Scientist: The target is phosphopantetheine adenylyltransferase from Bacteroidota: MKKAVFSGSFDPITKGHEDIVMKALPLFDEVIVAIGINNVKKYTFSLEQRIQWIKDTFADCPKVKVMSYEGLTVNFCKENGANFIIRGLRGAADLEYETTIAEANKKINPDVETVFFLTEPSLRCVSSTVVKDLLKHNYPVAGFVPDKVVIKSI

The starting nanobody, numbered sequentially along its chain, is: QVQLVESGGGLVQAGDSLTLSCAASGRTSSISTMGWFRQHPGKEREFVASILLIGSGTYYADSVKGRFTISRDDVKNMVYLQMNSLKPEDTAVYYCAASNELEFGTEAEEYNYWGQGTQVTVSS

Here is the predicted structure of the unmutated complex.
């Protein structure tokens, strides 16, 4: 059984996140979309709301599970029998960053491999930070978040 | 639970080099990443560099890449910032920070612990 973990804050989930998960689904038996919690970080949206948006996004995808966790992603992988971490790459600038983290993760848990998916060019400018900035200035966020994600205000 | 103390700041001339040090004490086994931020007068803290404490990885802001080097000494629980070819625009209060997460955090709110800051002034 091939399980993969896609971790992030998902504050909120974006079309970029959705795209990466959809690309991963054909390769794995299960994809855990895992919200990493940092106790000192101020999140814009509640954990409950972020979980619900992920559930809504992947409601028709029985391979997708939603979980939250604290601590290192590779330890979460071990606890859940996941041997794969999936990440998106938006461009060459991400490559150095992401490969370095992947190497550090491999040192901690050699049984975990990181698999990268290329982000669609049209989604490279999509991020949770951009979505939050648009909301702060009362601009619409349709086209940046999954269709089933409705955000009233920040 | 983790305490960070910076040292090594001061007044230098443009083109000079300076090394900042950050000593970590307390429950240091809980931290996975350390970094440096700086704050210009009237501005928010901005990312300078970070280093993973597990594995071997560093990450730099574009404005300092090639001039600054972050390094660590695990036995002493020290992180260093070697600053070469200093410019007047490098003048700022430099802060050491540490995070429980294994990521190159480029935003201040991603860091759990902070030092008091050390002033670096680069005159022309």
């Amino acid at each position: 059984m091939k399980k993969a973990v896609f971790s992030g804050s998902f504050d909120p989930i974006t079309k970029g996140h959705e795209d990466i998960v959809m690309k991963a689904l054909p390769l794995f038996d299960e994809v855990i979309v895992a919200i990493g919690i940092n106790n000192v970080k101020k999140y814009t949206f509640s954990l409950e709301q972020r979980i619900q948006w992920i559930k809504d996004t992947f409601a028709d995808c029985p391979k997708v599970k939603v979980m939250s966790y604290e601590g290192l992603t590779v330890n979460f992988c071990k606890e859940n029998g996941a041997n794969f971490i999936i990440r998106g790459l938006r461009g060459a600038a991400d490559l150095e960053y992401e490969t370095t983290i992947a190497e550090a993760n491999k040192k901690i848990n050699p049984d975990v491999e990181t698999v990268f998916f290329l982000t669609e060019p049209s989604l490279r400018c999509v991020s949770s930070t951009v979505v939050k900035d648009l909301l702060k200035h009362n601009y619409p966020v349709a086209g940046f978040v999954p269709d089933k994600v409705v955000i009233k205000s920040i | 639970q983790v305490q960070l103390v910076e040292s090594g700041g001061g007044l230098v001339q443009a083109g000079d080099s300076l090394t900042l040090s950050c000593a970590a004490s307390g429950r240091t086994s809980s931290i996975s990443t350390m970094g440096w931020f700086r704050q210009h007068p009237g501005k928010e803290r901005e990312f300078v560099a970070s280093i993973l404490l597990i594995g071997s990885g560093t990450y730099y802001a574009d404005s300092v890449k090639g001039r600054f080097t972050i390094s660590r000494d695990d036995v002493k629980n020290m992180v260093y910032l070697q600053m070469n070819s200093l410019k007047p625009e490098d003048t700022a209060v430099y802060y050491c920070a540490a995070s429980n997460e294994l990521e190159f955090g480029t935003e201040a709110e991603e860091y759990n612990y902070w030092g008091q800051g050390t002033q670096v002034t680069v005159s022309s």

Colleague: All structures and binding effects here come from computation, not measurement.

Scientist: Is Leu52Thr + Gly57Tyr likely to make the binder stickier toward the target?

Colleague: No, likely far less sticky. In CDR2, Leu52 rests against target Ile101, while Gly57 only grazes target Thr100. The mutant has no reliable placement. Shortening a hydrophobic contact could hurt, as could adding a ring, and this design can't separate the two.

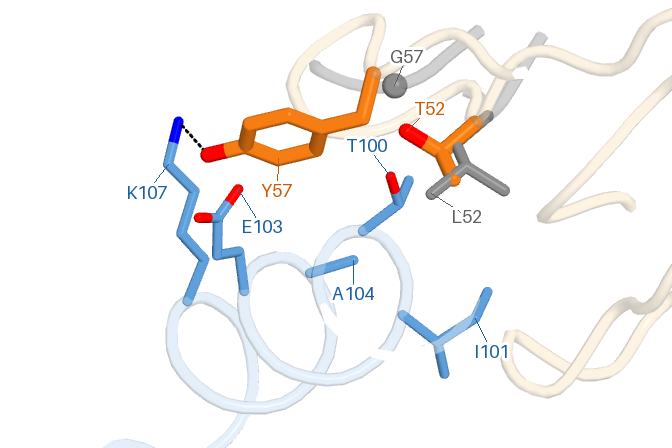
Leu52Thr + Gly57Tyr near target Thr100, Ile101, Glu103, Ala104 and Lys107, with old side chains gray, new ones orange and target residues blue. Throughout, dashed lines are the polar contacts of just the one model drawn; the discussion ignores those that don't recur across predictions.

Scientist: Does Asn112Asp leave the binding affinity intact?

Colleague: No, predicted affinity drops sharply. Asn112, in CDR3, hydrogen-bonds to target Asn38 and lies against target Val40, and with aspartate no dependable pose emerges. Aspartate has nearly the same shape but is charged and cannot donate a side-chain hydrogen bond, so the neutral amide probably matters.

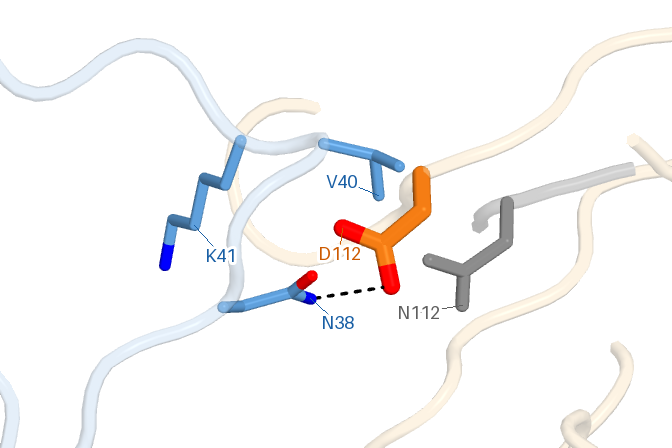
Asn112Asp beside target Asn38, Val40 and Lys41.

Scientist: If Ser56His went into the binder, would the complex be more or less stable?

Colleague: About equally stable, by prediction. This CDR2 serine skims target Thr100, and histidine only skims Thr100 and Lys107. Binder Glu101 loses its hydrogen bond to target Asn38, at no evident net cost. The running best is still the starting design.

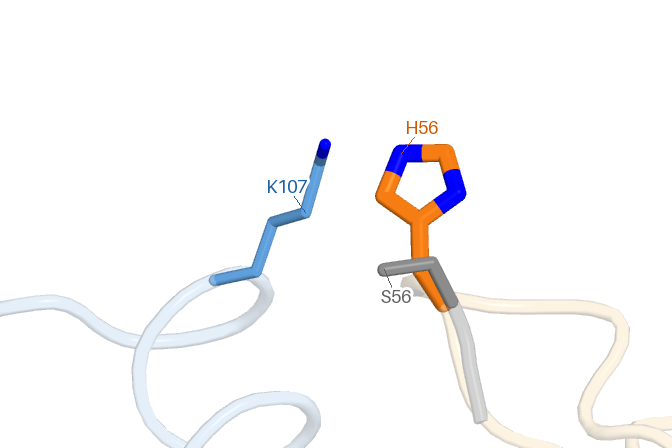
Ser56His near target Lys107.

Scientist: Is Ser32Gln + Phe104Trp likely to make it stickier?

Colleague: No, likely much less sticky. Ser32, in CDR1, hardly reaches target Leu72. Phe104, in CDR3, nestles against target Tyr97, Thr100 and Ile101, and its backbone hydrogen-bonds to Tyr97. The mutant can't be placed with confidence. Tryptophan may be too large for that helical surface, though glutamine could share the blame.

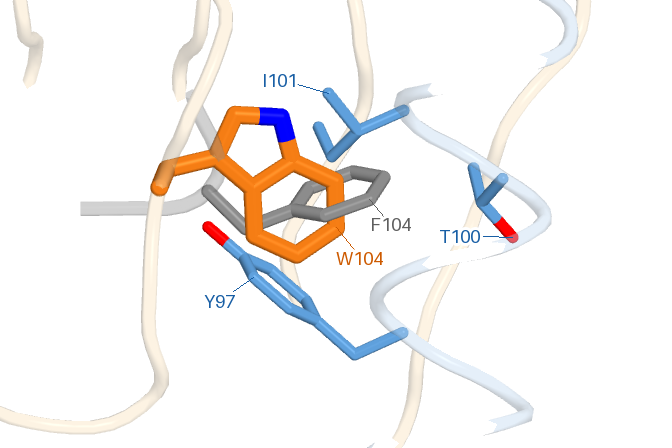
Phe104Trp with target Tyr97, Thr100 and Ile101.

Scientist: Does affinity stay intact with Tyr111Ile?

Colleague: No, computed affinity drops. Either side chain at this CDR3 position only brushes target Val40, but other contacts shift. Binder Glu103 and Glu110 gain salt bridges to target Arg87 and Lys41, respectively, while binder Phe104 comes away from target Thr100 and Ile101. The tyrosine may support the loop's shape, and the new charge pairs apparently don't repay the lost packing.

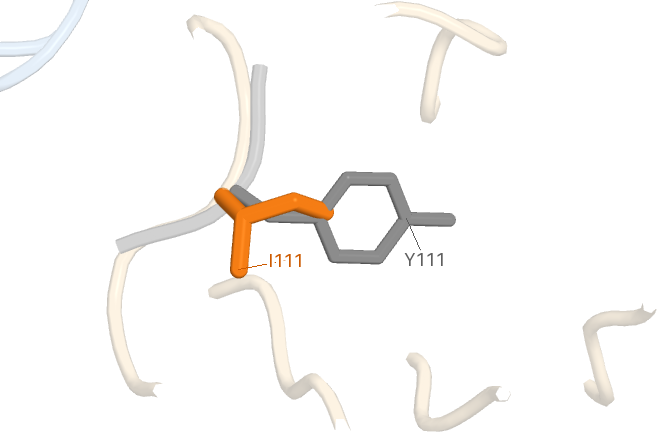
Tyr111Ile, with no target residue close enough to be drawn.

Scientist: With Ile54Asp + Tyr111Arg, would the complex be more or less stable?

Colleague: Far less stable, according to the prediction, and without a trustworthy pose. Ile54, in CDR2, sits against target Ile108, a nonpolar partner ill suited to a carboxylate. Tyr111 has little target contact, but replacing it has already proved costly, so either mutation could be responsible.

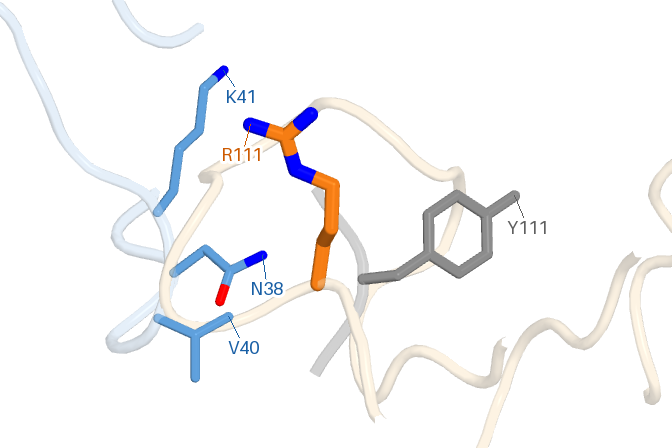
Tyr111Arg, laid onto the earlier design's pose, with target Asn38, Val40 and Lys41.

Scientist: Is Tyr59Leu + Leu102Ile likely to give a stickier binder?

Colleague: No, likely less sticky. Tyr59, in CDR2, leans on target Tyr97, and Leu102, in CDR3, on target Ala104. Both replacements are hydrophobic, yet one removes an aromatic ring and the other moves a branch closer to the backbone. Shape may matter here, but the mutant's placement is too uncertain to show how.

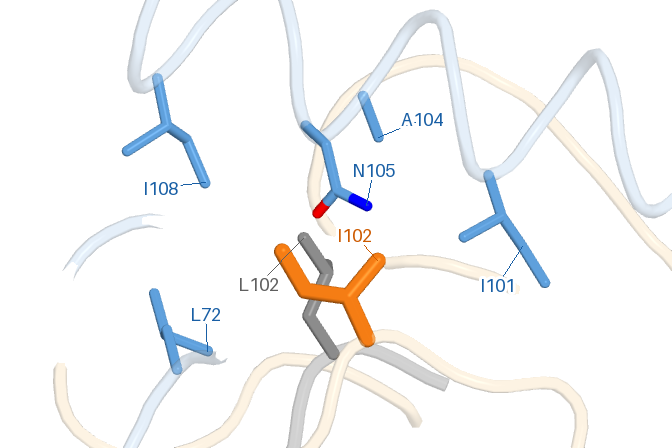
Leu102Ile among target Leu72, Ile101, Ala104, Asn105 and Ile108.

Scientist: Does Leu52Met + Asn112His leave affinity intact?

Colleague: No, predicted affinity falls steeply, and no convincing pose remains. Methionine puts a more flexible chain where leucine meets target Ile101, and histidine puts a ring where the amide bonds to target Asn38. Their separate effects are unknown.

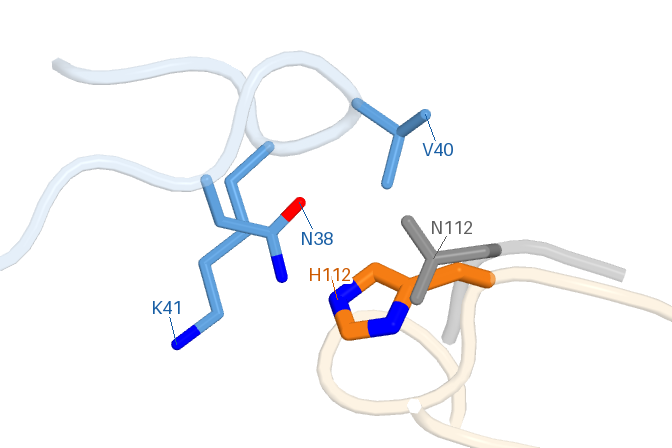
Asn112His next to target Asn38, Val40 and Lys41.

Scientist: If Asn112Tyr went in alone, would the complex be more or less stable?

Colleague: Less stable, in the model. The ring spreads across target Asn38, Val40 and Lys41 but gives up the hydrogen bond to Asn38, although binder Asn100 gains one to that residue. Together with the aspartate result, this suggests that a small, neutral hydrogen-bonding group suits this spot better than broader contact.

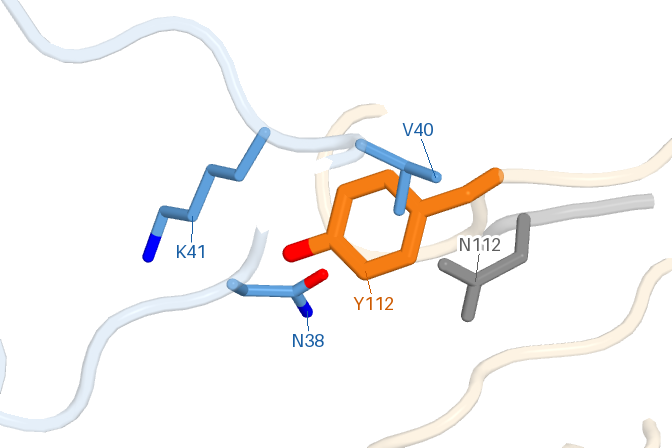
Asn112Tyr against target Asn38, Val40 and Lys41.

Scientist: Is Glu101Leu + Asn112Tyr likely to make the binder stickier?

Colleague: No, likely less sticky than the running best. Binder Glu101, in CDR3, touches and hydrogen-bonds to target Asn38, so this pair replaces both side chains that bond to it. The resulting pose is uncertain. Since Asn112Tyr is unfavorable alone, leucine's own effect is unclear.

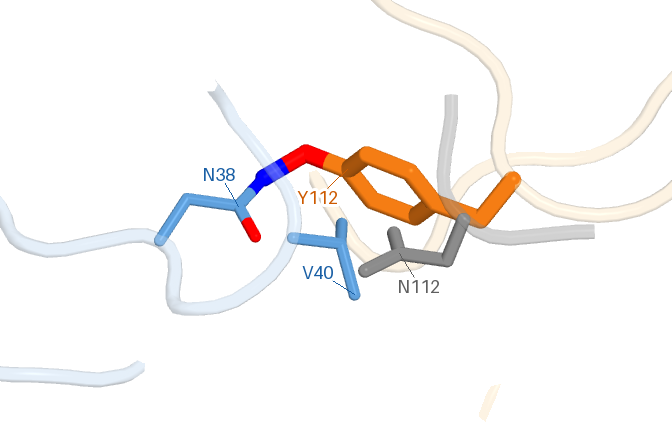
Asn112Tyr, from the paired mutations, near target Asn38 and Val40.

Scientist: Does affinity remain intact after Leu52Phe + Tyr111Leu?

Colleague: No, computed affinity drops a great deal, and the binder finds no reliable position. Phenylalanine may crowd the place where leucine meets target Ile101, while losing Tyr111 may unsettle CDR3. Leu52 is only ever changed alongside another residue, so the case for keeping it is indirect.

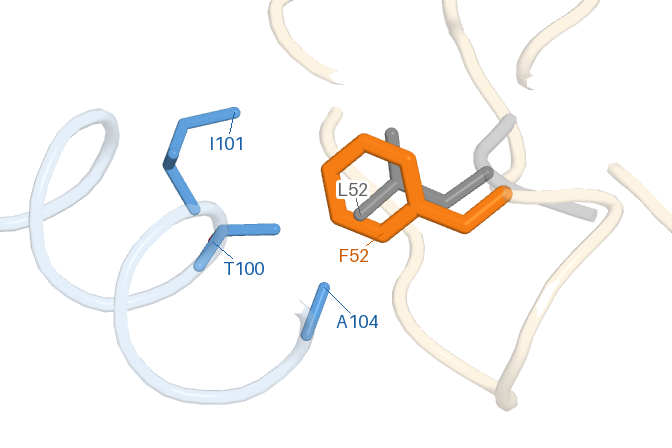
Leu52Phe near target Thr100, Ile101 and Ala104.

Scientist: Would Ile54Thr + Gly57Tyr make the complex more or less stable?

Colleague: Less stable, the prediction says. Thr54 still meets target Ile108 and adds Ala104. Tyr57 lies along target Thr100, Glu103, Ala104 and Lys107, hydrogen-bonding to that Glu103. Binder Gly105 gains a backbone bond to target Tyr97, and binder Glu101 leaves target Asn38 for a salt bridge with Lys41. The added contacts may not offset leaving Asn38 and putting a more polar residue against Ile108.

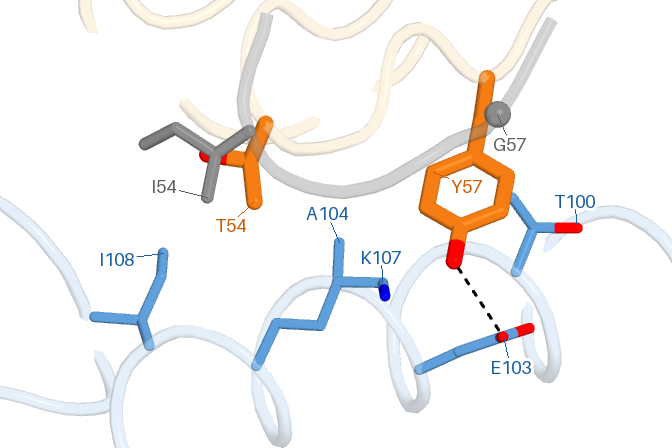
Ile54Thr + Gly57Tyr with target Thr100, Glu103, Ala104, Lys107 and Ile108.

Scientist: Is Asn100Arg likely to make it stickier?

Colleague: No, likely unchanged. This CDR3 asparagine just grazes target Leu72, and arginine makes only glancing contact with target Asn38, Asn39 and Leu72. Binder Asn112 also slips off target Val40. The longer side chain seems to find no firm partner, and the running best stays as it is.

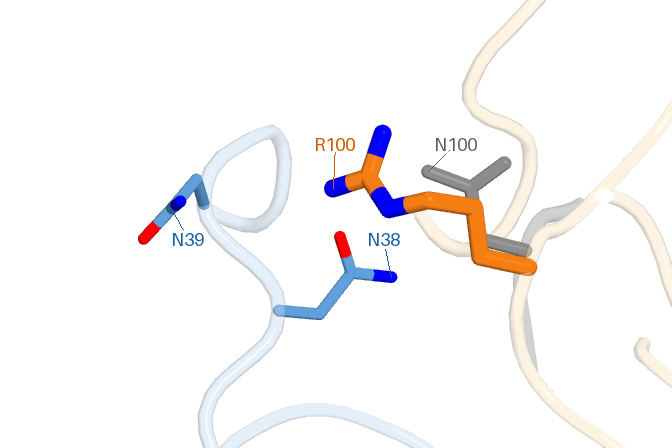
Asn100Arg near target Asn38 and Asn39.

Scientist: Does Ile54Arg leave affinity intact?

Colleague: No, predicted affinity plunges, with no credible pose. The nonpolar partner of target Ile108 becomes a long, charged side chain. Designs with aspartate or threonine here also fare poorly, albeit with second mutations, which fits a preference for a hydrophobic residue.

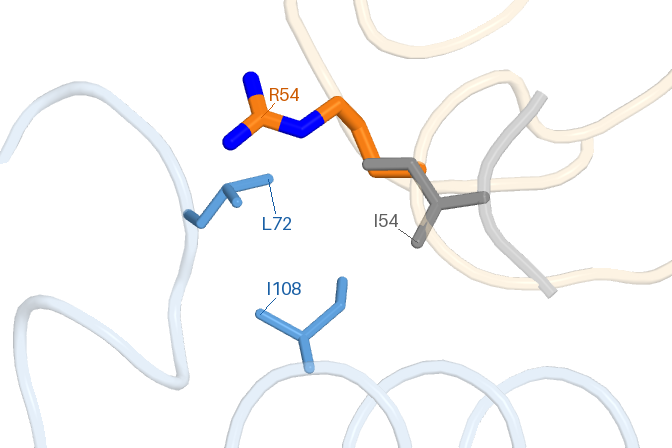
Ile54Arg with target Leu72 and Ile108.

Scientist: If Ser32Tyr + Gly55Asp went in, would the complex be more or less stable?

Colleague: More stable, by prediction, so this becomes the running best. Tyr32 settles against target Leu72, which serine hardly reaches. In CDR2, Gly55 only brushes target Lys107, whereas Asp55 rests on target Ala104. Neighboring binder Ile54 gains contact with Ala104 and Lys107 too. Both mutations plausibly fill unused space, and neither can take sole credit.

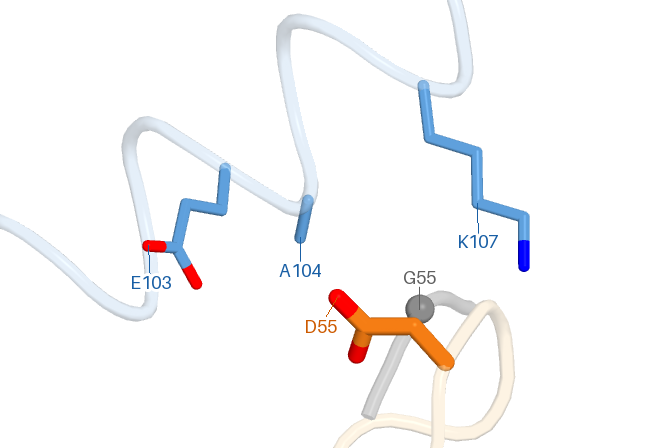
Gly55Asp beside target Glu103, Ala104 and Lys107.

Scientist: On that background, is Asp55Asn likely to make the binder stickier?

Colleague: Yes, likely stickier, and it joins Tyr32 in the running best. Asparagine keeps the contact with target Ala104 and adds a hydrogen bond to the backbone of target Thr100. Its amide can donate to a carbonyl, as aspartate cannot, and dropping the charge may ease repulsion from target Glu103. The gain comes even though binder Lys65 loses its salt bridge to target Glu96, and binder Glu103 its hydrogen bond to target Tyr97.

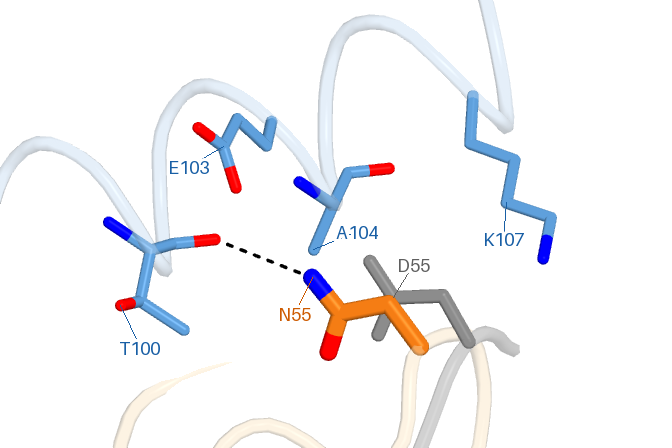
Asp55Asn with target Thr100, Glu103, Ala104 and Lys107.

Scientist: Does Asn55His leave that affinity intact?

Colleague: No, modelled affinity drops. Histidine still touches target Ala104, but trades the Thr100 backbone bond for contact and a hydrogen bond with target Glu103. Binder Glu103 regains its bond to target Tyr97, while binder Leu52 loses target Thr100 and binder Ile54 loses Ala104. The bulkier ring may be holding CDR2 away from the helix.

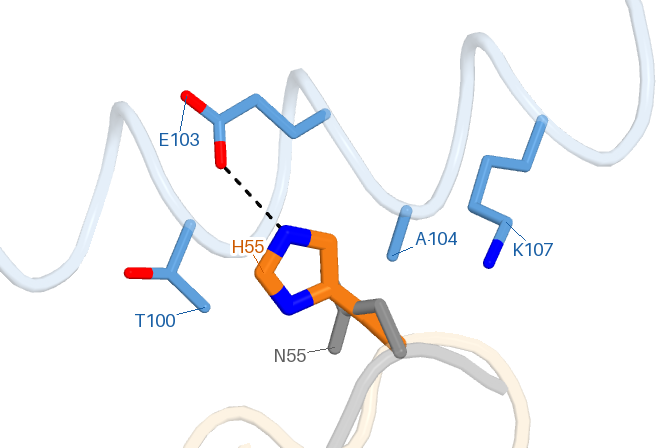
Asn55His with target Thr100, Glu103, Ala104 and Lys107.

Scientist: With Phe104Tyr, would the complex be more or less stable?

Colleague: Less stable, as computed. The ring keeps its contacts with target Tyr97, Thr100 and Ile101 and adds a hydrogen bond to Thr100, but binder Leu52 loses touch with Thr100. Accommodating the hydroxyl may cost more than the bond returns. The earlier tryptophan design is also consistent with limited room here.

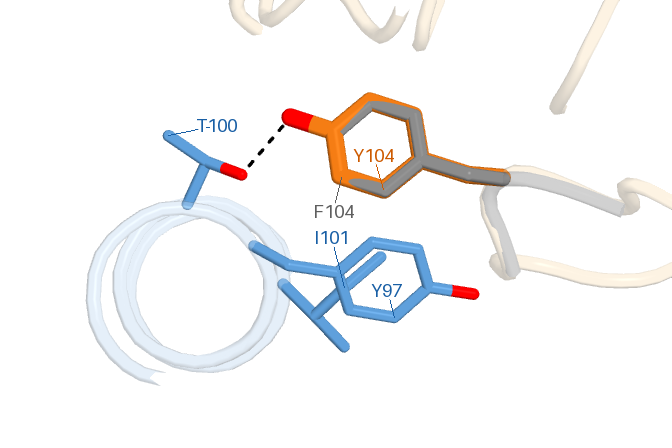
Phe104Tyr against target Tyr97, Thr100 and Ile101.

Scientist: Which design is best overall?

Colleague: The one carrying Ser32Tyr + Gly55Asn relative to the start. It is predicted to bind far better, with moderate confidence in its interface. Its sequence is: QVQLVESGGGLVQAGDSLTLSCAASGRTSSIYTMGWFRQHPGKEREFVASILLINSGTYYADSVKGRFTISRDDVKNMVYLQMNSLKPEDTAVYYCAASNELEFGTEAEEYNYWGQGTQVTVSS

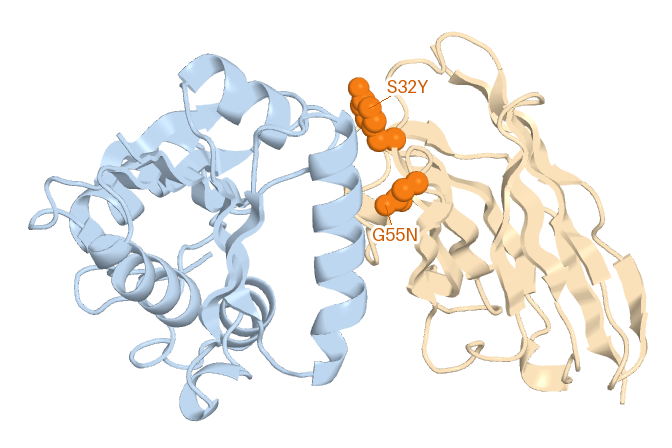
The whole final complex, with the target pale blue, the binder pale orange and side chains that differ from the start as orange spheres.

Scientist: What does this target want from a binder?

Colleague: The predictions favor close-fitting hydrophobic cover over the target's helical surface from Tyr97 to Ile108. Binder Phe104 and Leu52 meet Thr100 and Ile101, and binder Tyr59 meets Tyr97. Binder Leu102 covers Ala104 and Asn105, while binder Ile54 spans Ala104, Lys107 and Ile108. Nearby, binder Tyr32 offers a ring to target Leu72.

The favored polar contacts are specific: a small neutral amide at binder position 55 for the backbone of target Thr100, and another at 112, alongside binder Glu101, for target Asn38. Binder Glu103 pairs with target Arg87, though its contribution is untested.

The predictions argue against charge at binder positions 54 and 112, against rings in place of either amide, against enlarging Phe104 and against replacing Tyr111. They also give little reason to add a hydrogen bond or salt bridge at the expense of existing hydrophobic packing.